# Changing a nanobody against an Immunity protein 63 domain-containing protein

Target, an Immunity protein 63 domain-containing protein from Alphaproteobacteria: MMQNLLENDPVKEALEAFGLTLTPFRLSANSAQLGWSFDVNNATFVYRWEGETEVIIIEYRQNKNQTGMRNPFVEFVWFLDFLADSKFNLTTISGAVHPLEREEGLSEGLGQDRIIRYYKFLGAEAGGIEWVARKMKLNVATYRQRNQKRIPPTALPQSRKPLAKP

Starting nanobody, numbered sequentially along the chain: QVQLVESGGGLVQPGGSLRLSCVDSRSIANYLAVNWYRQAPGKERELVAALIYFGSTDYADSVKGRFTISRDNAKNTVYLQMRDLKPEDTAVYYCNLESPSRGGRSPWGQGTQVTVSS

Computed backbone of the complex, before any changes:
């Protein structure tokens, strides 16, 4: 059952159609696969499609060298916009925000509190999970309604040296 | 200070049942997964079951349908219910916690011996 969801993940198929490479994510070499990992620009995502109507974002981080004057949540918003496409039939995007130790390559300022504030800024509400420190829940229909003009995205997000505009 | 104590092992006949327990003196709420492993003599330690923080479970093919992992948050305890035990399930069973850091994992405990024999 679980293996079939990982193998038959429509989000993974669509991310691959954008040209992204997805790799299995495990906490250690001998552990279960928790989801899929992929990179966009200098951001790394780990997520899991739970079937039916929910995606869980397990991890979002920026590489330290790319957080200068640029908003470190550009890629994060892109992925939320990507997931909000009605073709995925999602009702909830959940974030599992946990205390990660700062490591080499992690962006400055993307600690647990900043990520939680950004989820709230985007309309997510706190969800209680006693197992994990903090879970955030984003209602997809509301998110899509508020952000219709950019959903679905038609291209990967721009890197730090963007084209002129919007 | 993480100190995991496995218990519940023993000698059982083929077809029997045992329930293993894994207790941590600290809360298990700060970990992303709880795993059960087993190691038979002369073999490498292998993953048997995992309980992931968002509720999903995963099992080795050899135990699917026979073993069930669960938790009791009030007791900070994770269980491995083993049913329809077979001689090939004989091993020392260990539980292990996975932290948010990549590669982070609790120290191995002493484990609990399960022996399935006529």
């Amino acid at each position: 059952m679980m293996q079939n969801l990982l193998e038959n993940d429509p989000v993974k198929e669509a991310l691959e159609a954008f040209g992204l490479t997805l790799t299995p994510f495990r906490l250690s070499a001998n552990s279960a696969q928790l989801g899929w990992s992929f990179d966009v620009n200098n951001a790394t995502f780990v997520y899991r499609w739970e079937g039916e109507t929910e995606v869980i974002i397990i991890e979002y981080r920026q590489n330290k060298n790319q957080t200068g004057m640029r908003n470190p949540f550009v890629e994060f918003v892109w992925f939320l916009d990507f997931l909000a496409d009605s073709k995925f039939n999602l009702t909830t995007i959940s974030g599992a925000v946990h205390p990660l130790e700062r490591e080499e390559g992690l962006s400055e300022g993307l600690g647990q509190d900043r990520i939680i504030r950004y989820y709230k800024f985007l309309g997510a509400e706190a969800g209680g999970i006693e197992w994990v420190a903090r879970k955030m829940k984003l209602n997809v229909a509301t998110y899509r309604q508020r952000n219709q003009k950019r959903i679905p995205p038609t291209a990967l997000p721009q890197s730090r040296k963007p084209l002129a505009k919007p | 200070q993480v100190q995991l104590v496995e218990s519940g092992g023993g000698l059982v006949q083929p077809g029997g049942s045992l329930r293993l327990s894994c207790v941590d003196s600290r809360s298990i709420a700060n970990y992303l997964a709880v795993n059960w492993y087993r190691q038979a003599p002369g073999k490498e330690r292998e993953l048997v079951a995992a309980l992931i923080y968002f509720g999903s479970t995963d099992y080795a093919d050899s135990v699917k349908g026979r073993f069930t992992i669960s938790r009791d948050n009030a007791k900070n305890t994770v269980y491995l219910q083993m049913r329809d035990l077979k001689p090939e399930d004989t091993a020392v069973y260990y539980c292990n916690l996975e932290s948010p850091s990549r590669g982070g994992r609790s120290p191995w405990g002493q484990g609990t011996q399960v022996t399935v024999s006529s």

All structures and effects described here come from computation, not from experiment.

1. What does F54W+R102N, in the binder's CDR2 and CDR3, do to the starting design? Prediction: the modelled interaction gets much weaker. F54 originally rests against target R48, E50, I56 and I58, while binder R102 lies near the like-charged target R61. The variant cannot be placed reliably, so neither change can be singled out. The start remains the incumbent, the best design so far.

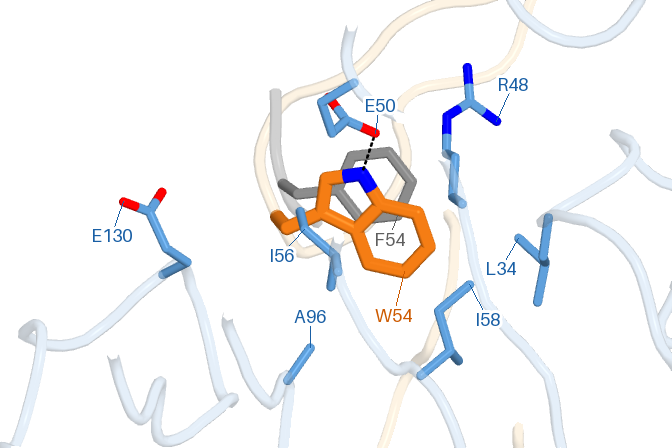
F54W near target R48, E50, I56 and I58, with the old side chain gray, the new one orange and target residues blue. Each close-up shows one of several predicted models, with close polar atoms joined by dashes; only those that persist from model to model count as bonds in the text.

2. How does Y59F+P100R, in CDR2 and CDR3, compare? Prediction: predicted affinity rises. P100 lay against target H98, whereas R100 meets target F25 and forms a salt bridge with E59, despite the positive R61 nearby. F59 grazes target M1 and Q3, where tyrosine had no lasting contact, and binder E98 gains a hydrogen bond to target S31. The salt bridge is a plausible contributor, but the changes are not tested separately. Both enter the incumbent.

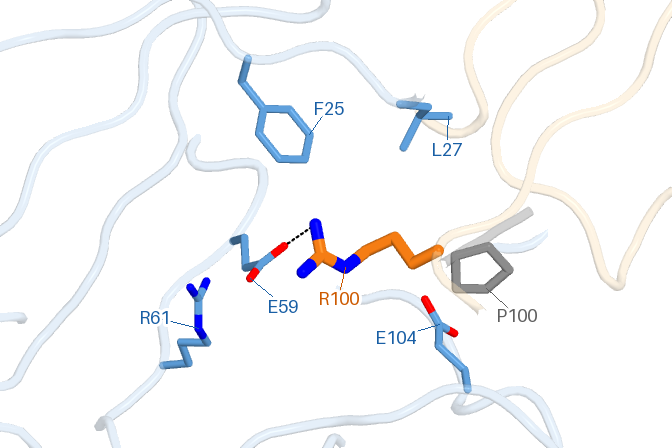
P100R near target F25, E59 and R61, with the old binder overlaid on the new pose.

3. What follows from S101N in CDR3? Prediction: modelled binding is essentially unchanged. Serine only brushes target E103, and the larger asparagine rests against it. Closer contact with a flexible, charged side chain apparently adds little, and S101 stays.

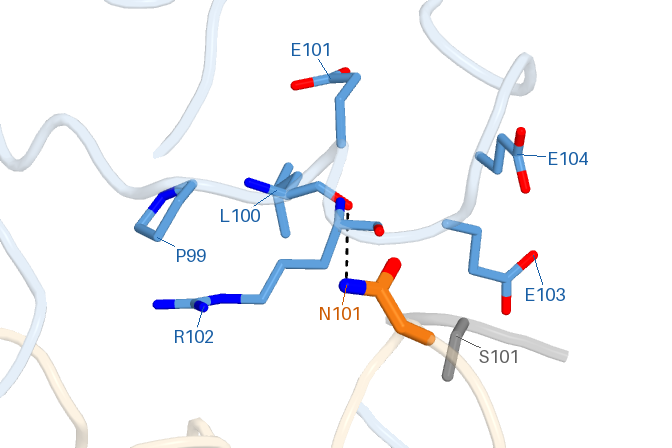
S101N beside target E101, R102, E103 and E104.

4. Does N30R in CDR1 make a difference? Prediction: predicted affinity holds about level. Asparagine skims target E101 and V132, while arginine skims only V132 and forms no salt bridge. Elsewhere, binder I28 gains a backbone hydrogen bond to target W131 and binder Y53 loses its bond to target A96, shifts that may offset each other. The incumbent stands.

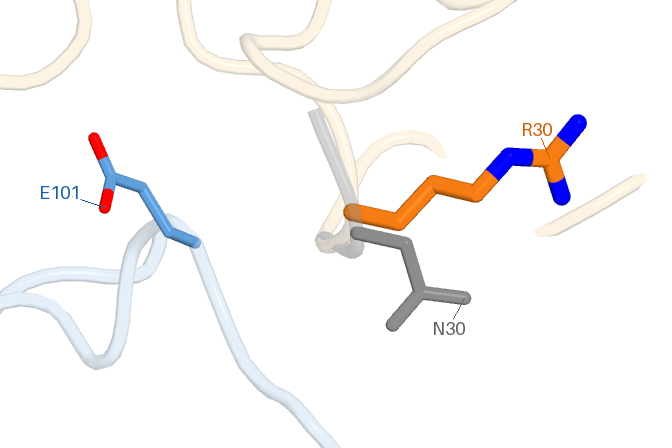
N30R with target E101.

5. What happens when Y53F removes a hydroxyl from CDR2? Prediction: the predicted effect is about neutral. Tyrosine hydrogen-bonds to the backbone of target I58 and A96 and contacts H98, W131 and A133. Phenylalanine keeps only its packing against A96 and A133, while binder L32 and F54 find new contacts. The hydroxyl seems dispensable, but Y53 is retained.

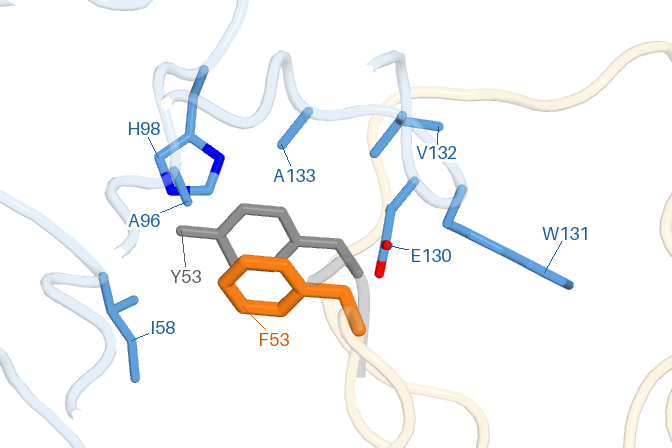
Y53F among target I58, A96, H98, W131 and A133.

6. How does V34M in CDR1 fare? Prediction: this change is predicted to strengthen binding. Both side chains lie against target W131, and binder R100 loses its contact with target F25. No new partner explains the gain, though the longer, flexible methionine may fit the tryptophan ring better. M34 joins the incumbent.

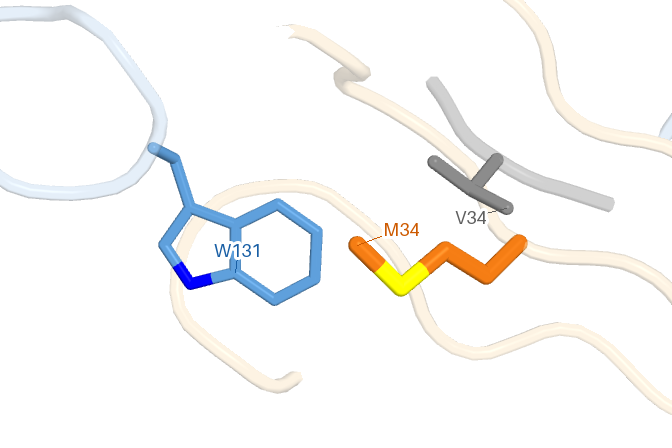
V34M beside target W131.

7. What is the effect of Y31W+T57W, in CDR1 and CDR2? Prediction: predicted affinity falls sharply. Binder position 31 only grazes target W131 before and after, and W57 just reaches target M2, where threonine had no regular partner. Binder F54 loses target I56, although hydrogen bonds appear to target E130 and E101. These shifts hardly explain so large a drop or show which tryptophan is responsible. Neither is kept.

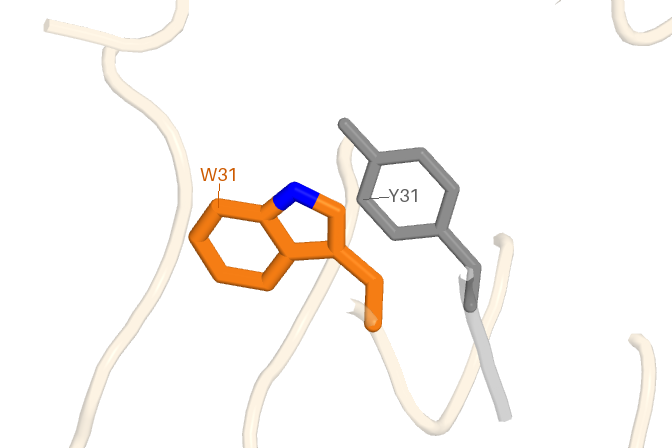
Y31W, with no target residue close enough to be drawn.

8. Where does F54Y+E98I, in CDR2 and CDR3, leave the design? Prediction: the pair is predicted to impair binding severely. In the incumbent, F54 contacts target I56 and A96, and E98 touches target L27 and hydrogen-bonds to S28. The variant has no dependable binding arrangement. A hydroxyl among nonpolar neighbours or the loss of the glutamate's hydrogen bond could each be costly. Both changes are dropped.

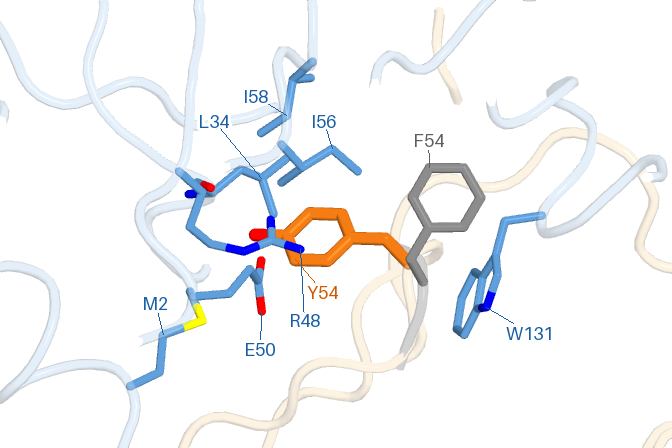
F54Y near target L34, R48, I56 and I58, with the variant overlaid on the earlier design's pose.

9. What comes of N30L+R102Y, in CDR1 and CDR3? Prediction: the modelled interaction is about as strong as before. Neither original residue has a persistent target partner in the incumbent. L30 merely brushes target V132, and Y102 still has none. Both positions appear peripheral, and the incumbent is unchanged.

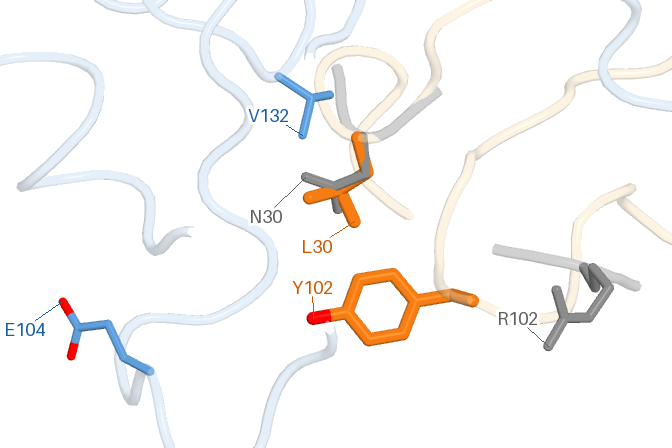
N30L+R102Y with target E104 and V132.

10. What does F54V in CDR2 do alone? Prediction: the predicted effect is negative. Valine keeps phenylalanine's contacts with target I56 and A96, and binder S56 gains one with target R48. The partners alone do not explain the loss, but a small branched side chain probably covers this nonpolar patch less fully than a ring. F54 stays.

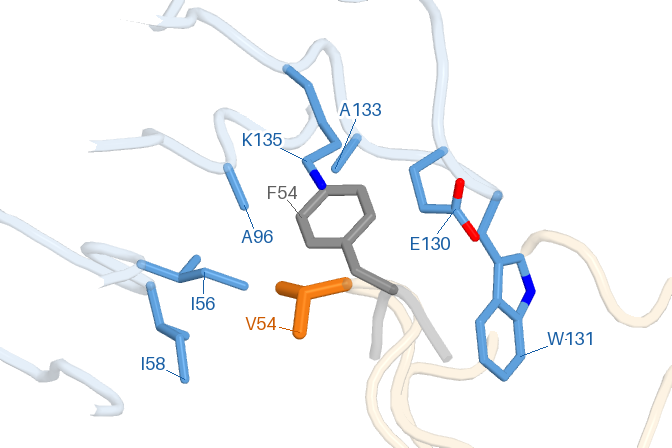
F54V near target I56, I58 and A96.

11. How does Y53S in CDR2 compare? Prediction: the modelled interaction gets weaker. Tyrosine lies against target I58, A96, H98, W131 and A133, whereas serine makes only glancing contact with H98, E130 and W131. Together with Y53F, this suggests that bulk matters more than a hydroxyl here. The incumbent keeps Y53.

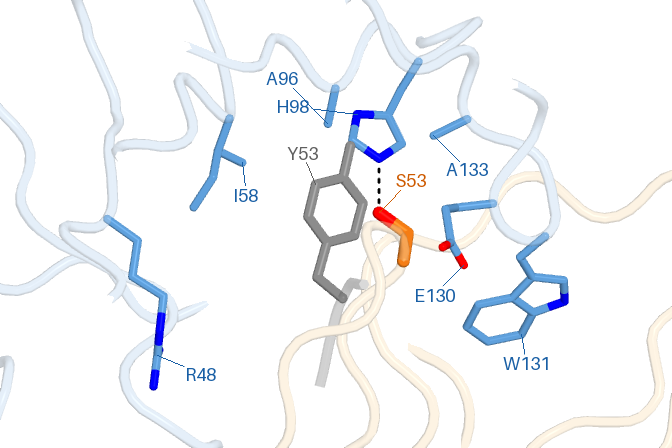
Y53S among target I58, A96, H98, E130, W131 and A133.

12. And Y53R at the same position? Prediction: there is little change in predicted affinity. Arginine gives up tyrosine's contacts with target I58, A96 and H98, but keeps W131 and A133 and adds E130. Its length may stand in for the ring, and its charge may suit the nearby glutamate, although no salt bridge appears. Y53 remains.

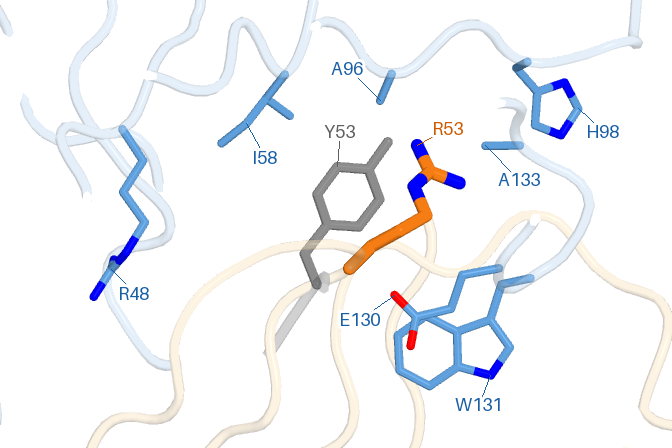
Y53R near target H98, E130, W131 and A133.

13. What results from I52W in CDR2? Prediction: the change is predicted to improve binding. Isoleucine contacts only target L34, while tryptophan spans L27, A32 and L34. Binder F54 also gains target L34, though some contacts go, including a hydrogen bond from binder Y37 to the backbone of target N30. The broad ring probably buries more of this hydrophobic surface. W52 is carried into the incumbent.

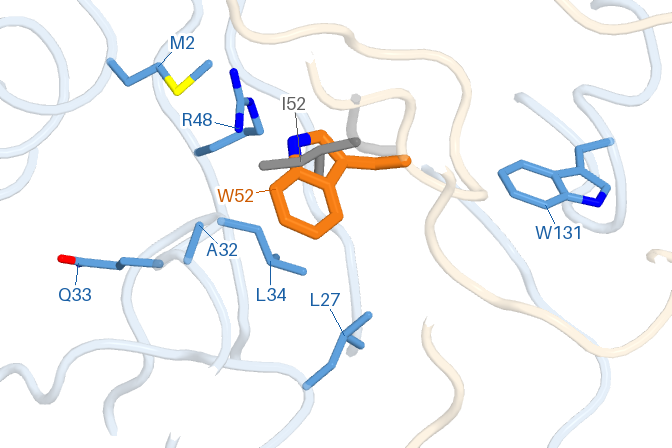
I52W beside target L27, A32 and L34.

14. What does L51I+D58S in CDR2 do? Prediction: predicted affinity falls. Binder position 51 has only slight contact with target W131 either way. D58 touches target M2 and forms a salt bridge with R48, whereas S58 only skims A32. Binder W52 also loses target L27, and binder F54 loses target R48. The missing salt bridge is a likely cause, but D58S is not tested alone. Neither change is adopted.

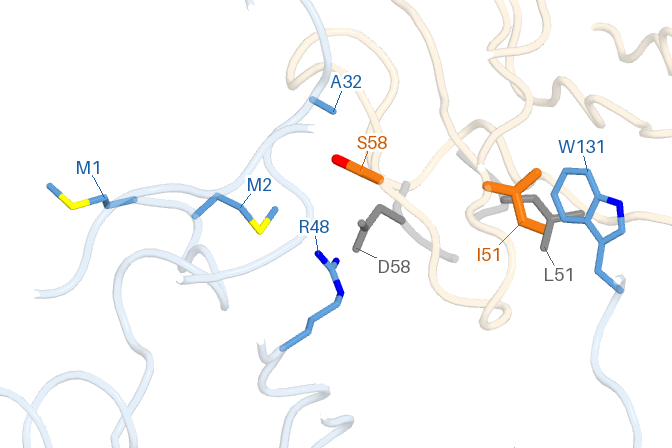
L51I+D58S near target M2, A32, R48 and W131.

15. What is the outcome of Y53E in CDR2? Prediction: it is predicted to weaken binding greatly. Glutamate keeps tyrosine's contacts with target H98 and W131 but loses I58, V132 and A133. Since phenylalanine and arginine are tolerated, reduced packing combined with a negative charge near target E130 may explain the drop. Y53 stays.

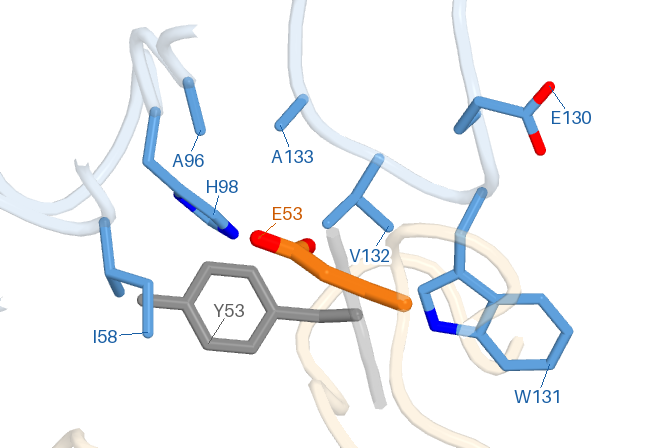
Y53E among target I58, H98, E130, W131, V132 and A133.

The best design overall is design 13, carrying V34M+I52W+Y59F+P100R. It is predicted to bind far more strongly than the start, with moderate confidence in the modelled interface.

Its sequence: QVQLVESGGGLVQPGGSLRLSCVDSRSIANYLAMNWYRQAPGKERELVAALWYFGSTDFADSVKGRFTISRDNAKNTVYLQMRDLKPEDTAVYYCNLESRSRGGRSPWGQGTQVTVSS

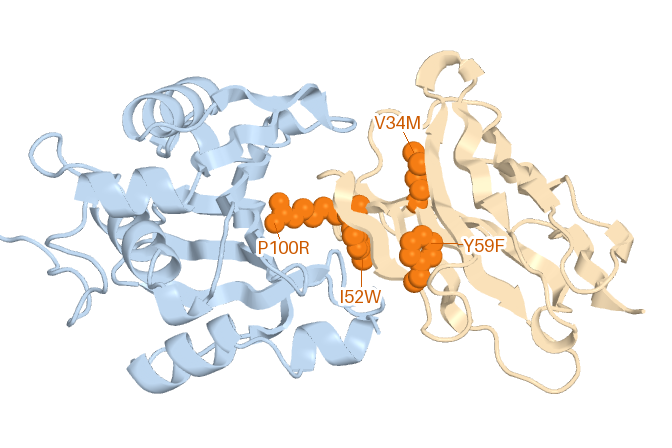
The whole final complex, with the target pale blue, the binder pale orange and side chains that differ from the start as orange spheres.

For this target, the predictions favor large, mostly hydrophobic side chains in the binder's CDR2: tryptophan at 52 over target L27, A32 and L34, and phenylalanine at 54 against target I56, I58 and A96. Binder position 53, beside target W131 and A133, needs bulk, with tyrosine, phenylalanine and arginine performing similarly. At binder position 34, methionine is preferred to valine against target W131.

The favored design also pairs binder D58 with target R48 and binder R100 with target E59, and places binder F59 against target M1, although each of these residues is tested only alongside another change. The changes tried at binder positions 30 and 101 offer little, as does R102Y.

The predictions argue against serine and especially glutamate at binder position 53, and against valine at 54. They also disfavor F54W+R102N, F54Y+E98I, Y31W+T57W and L51I+D58S as pairs, without showing which member is responsible.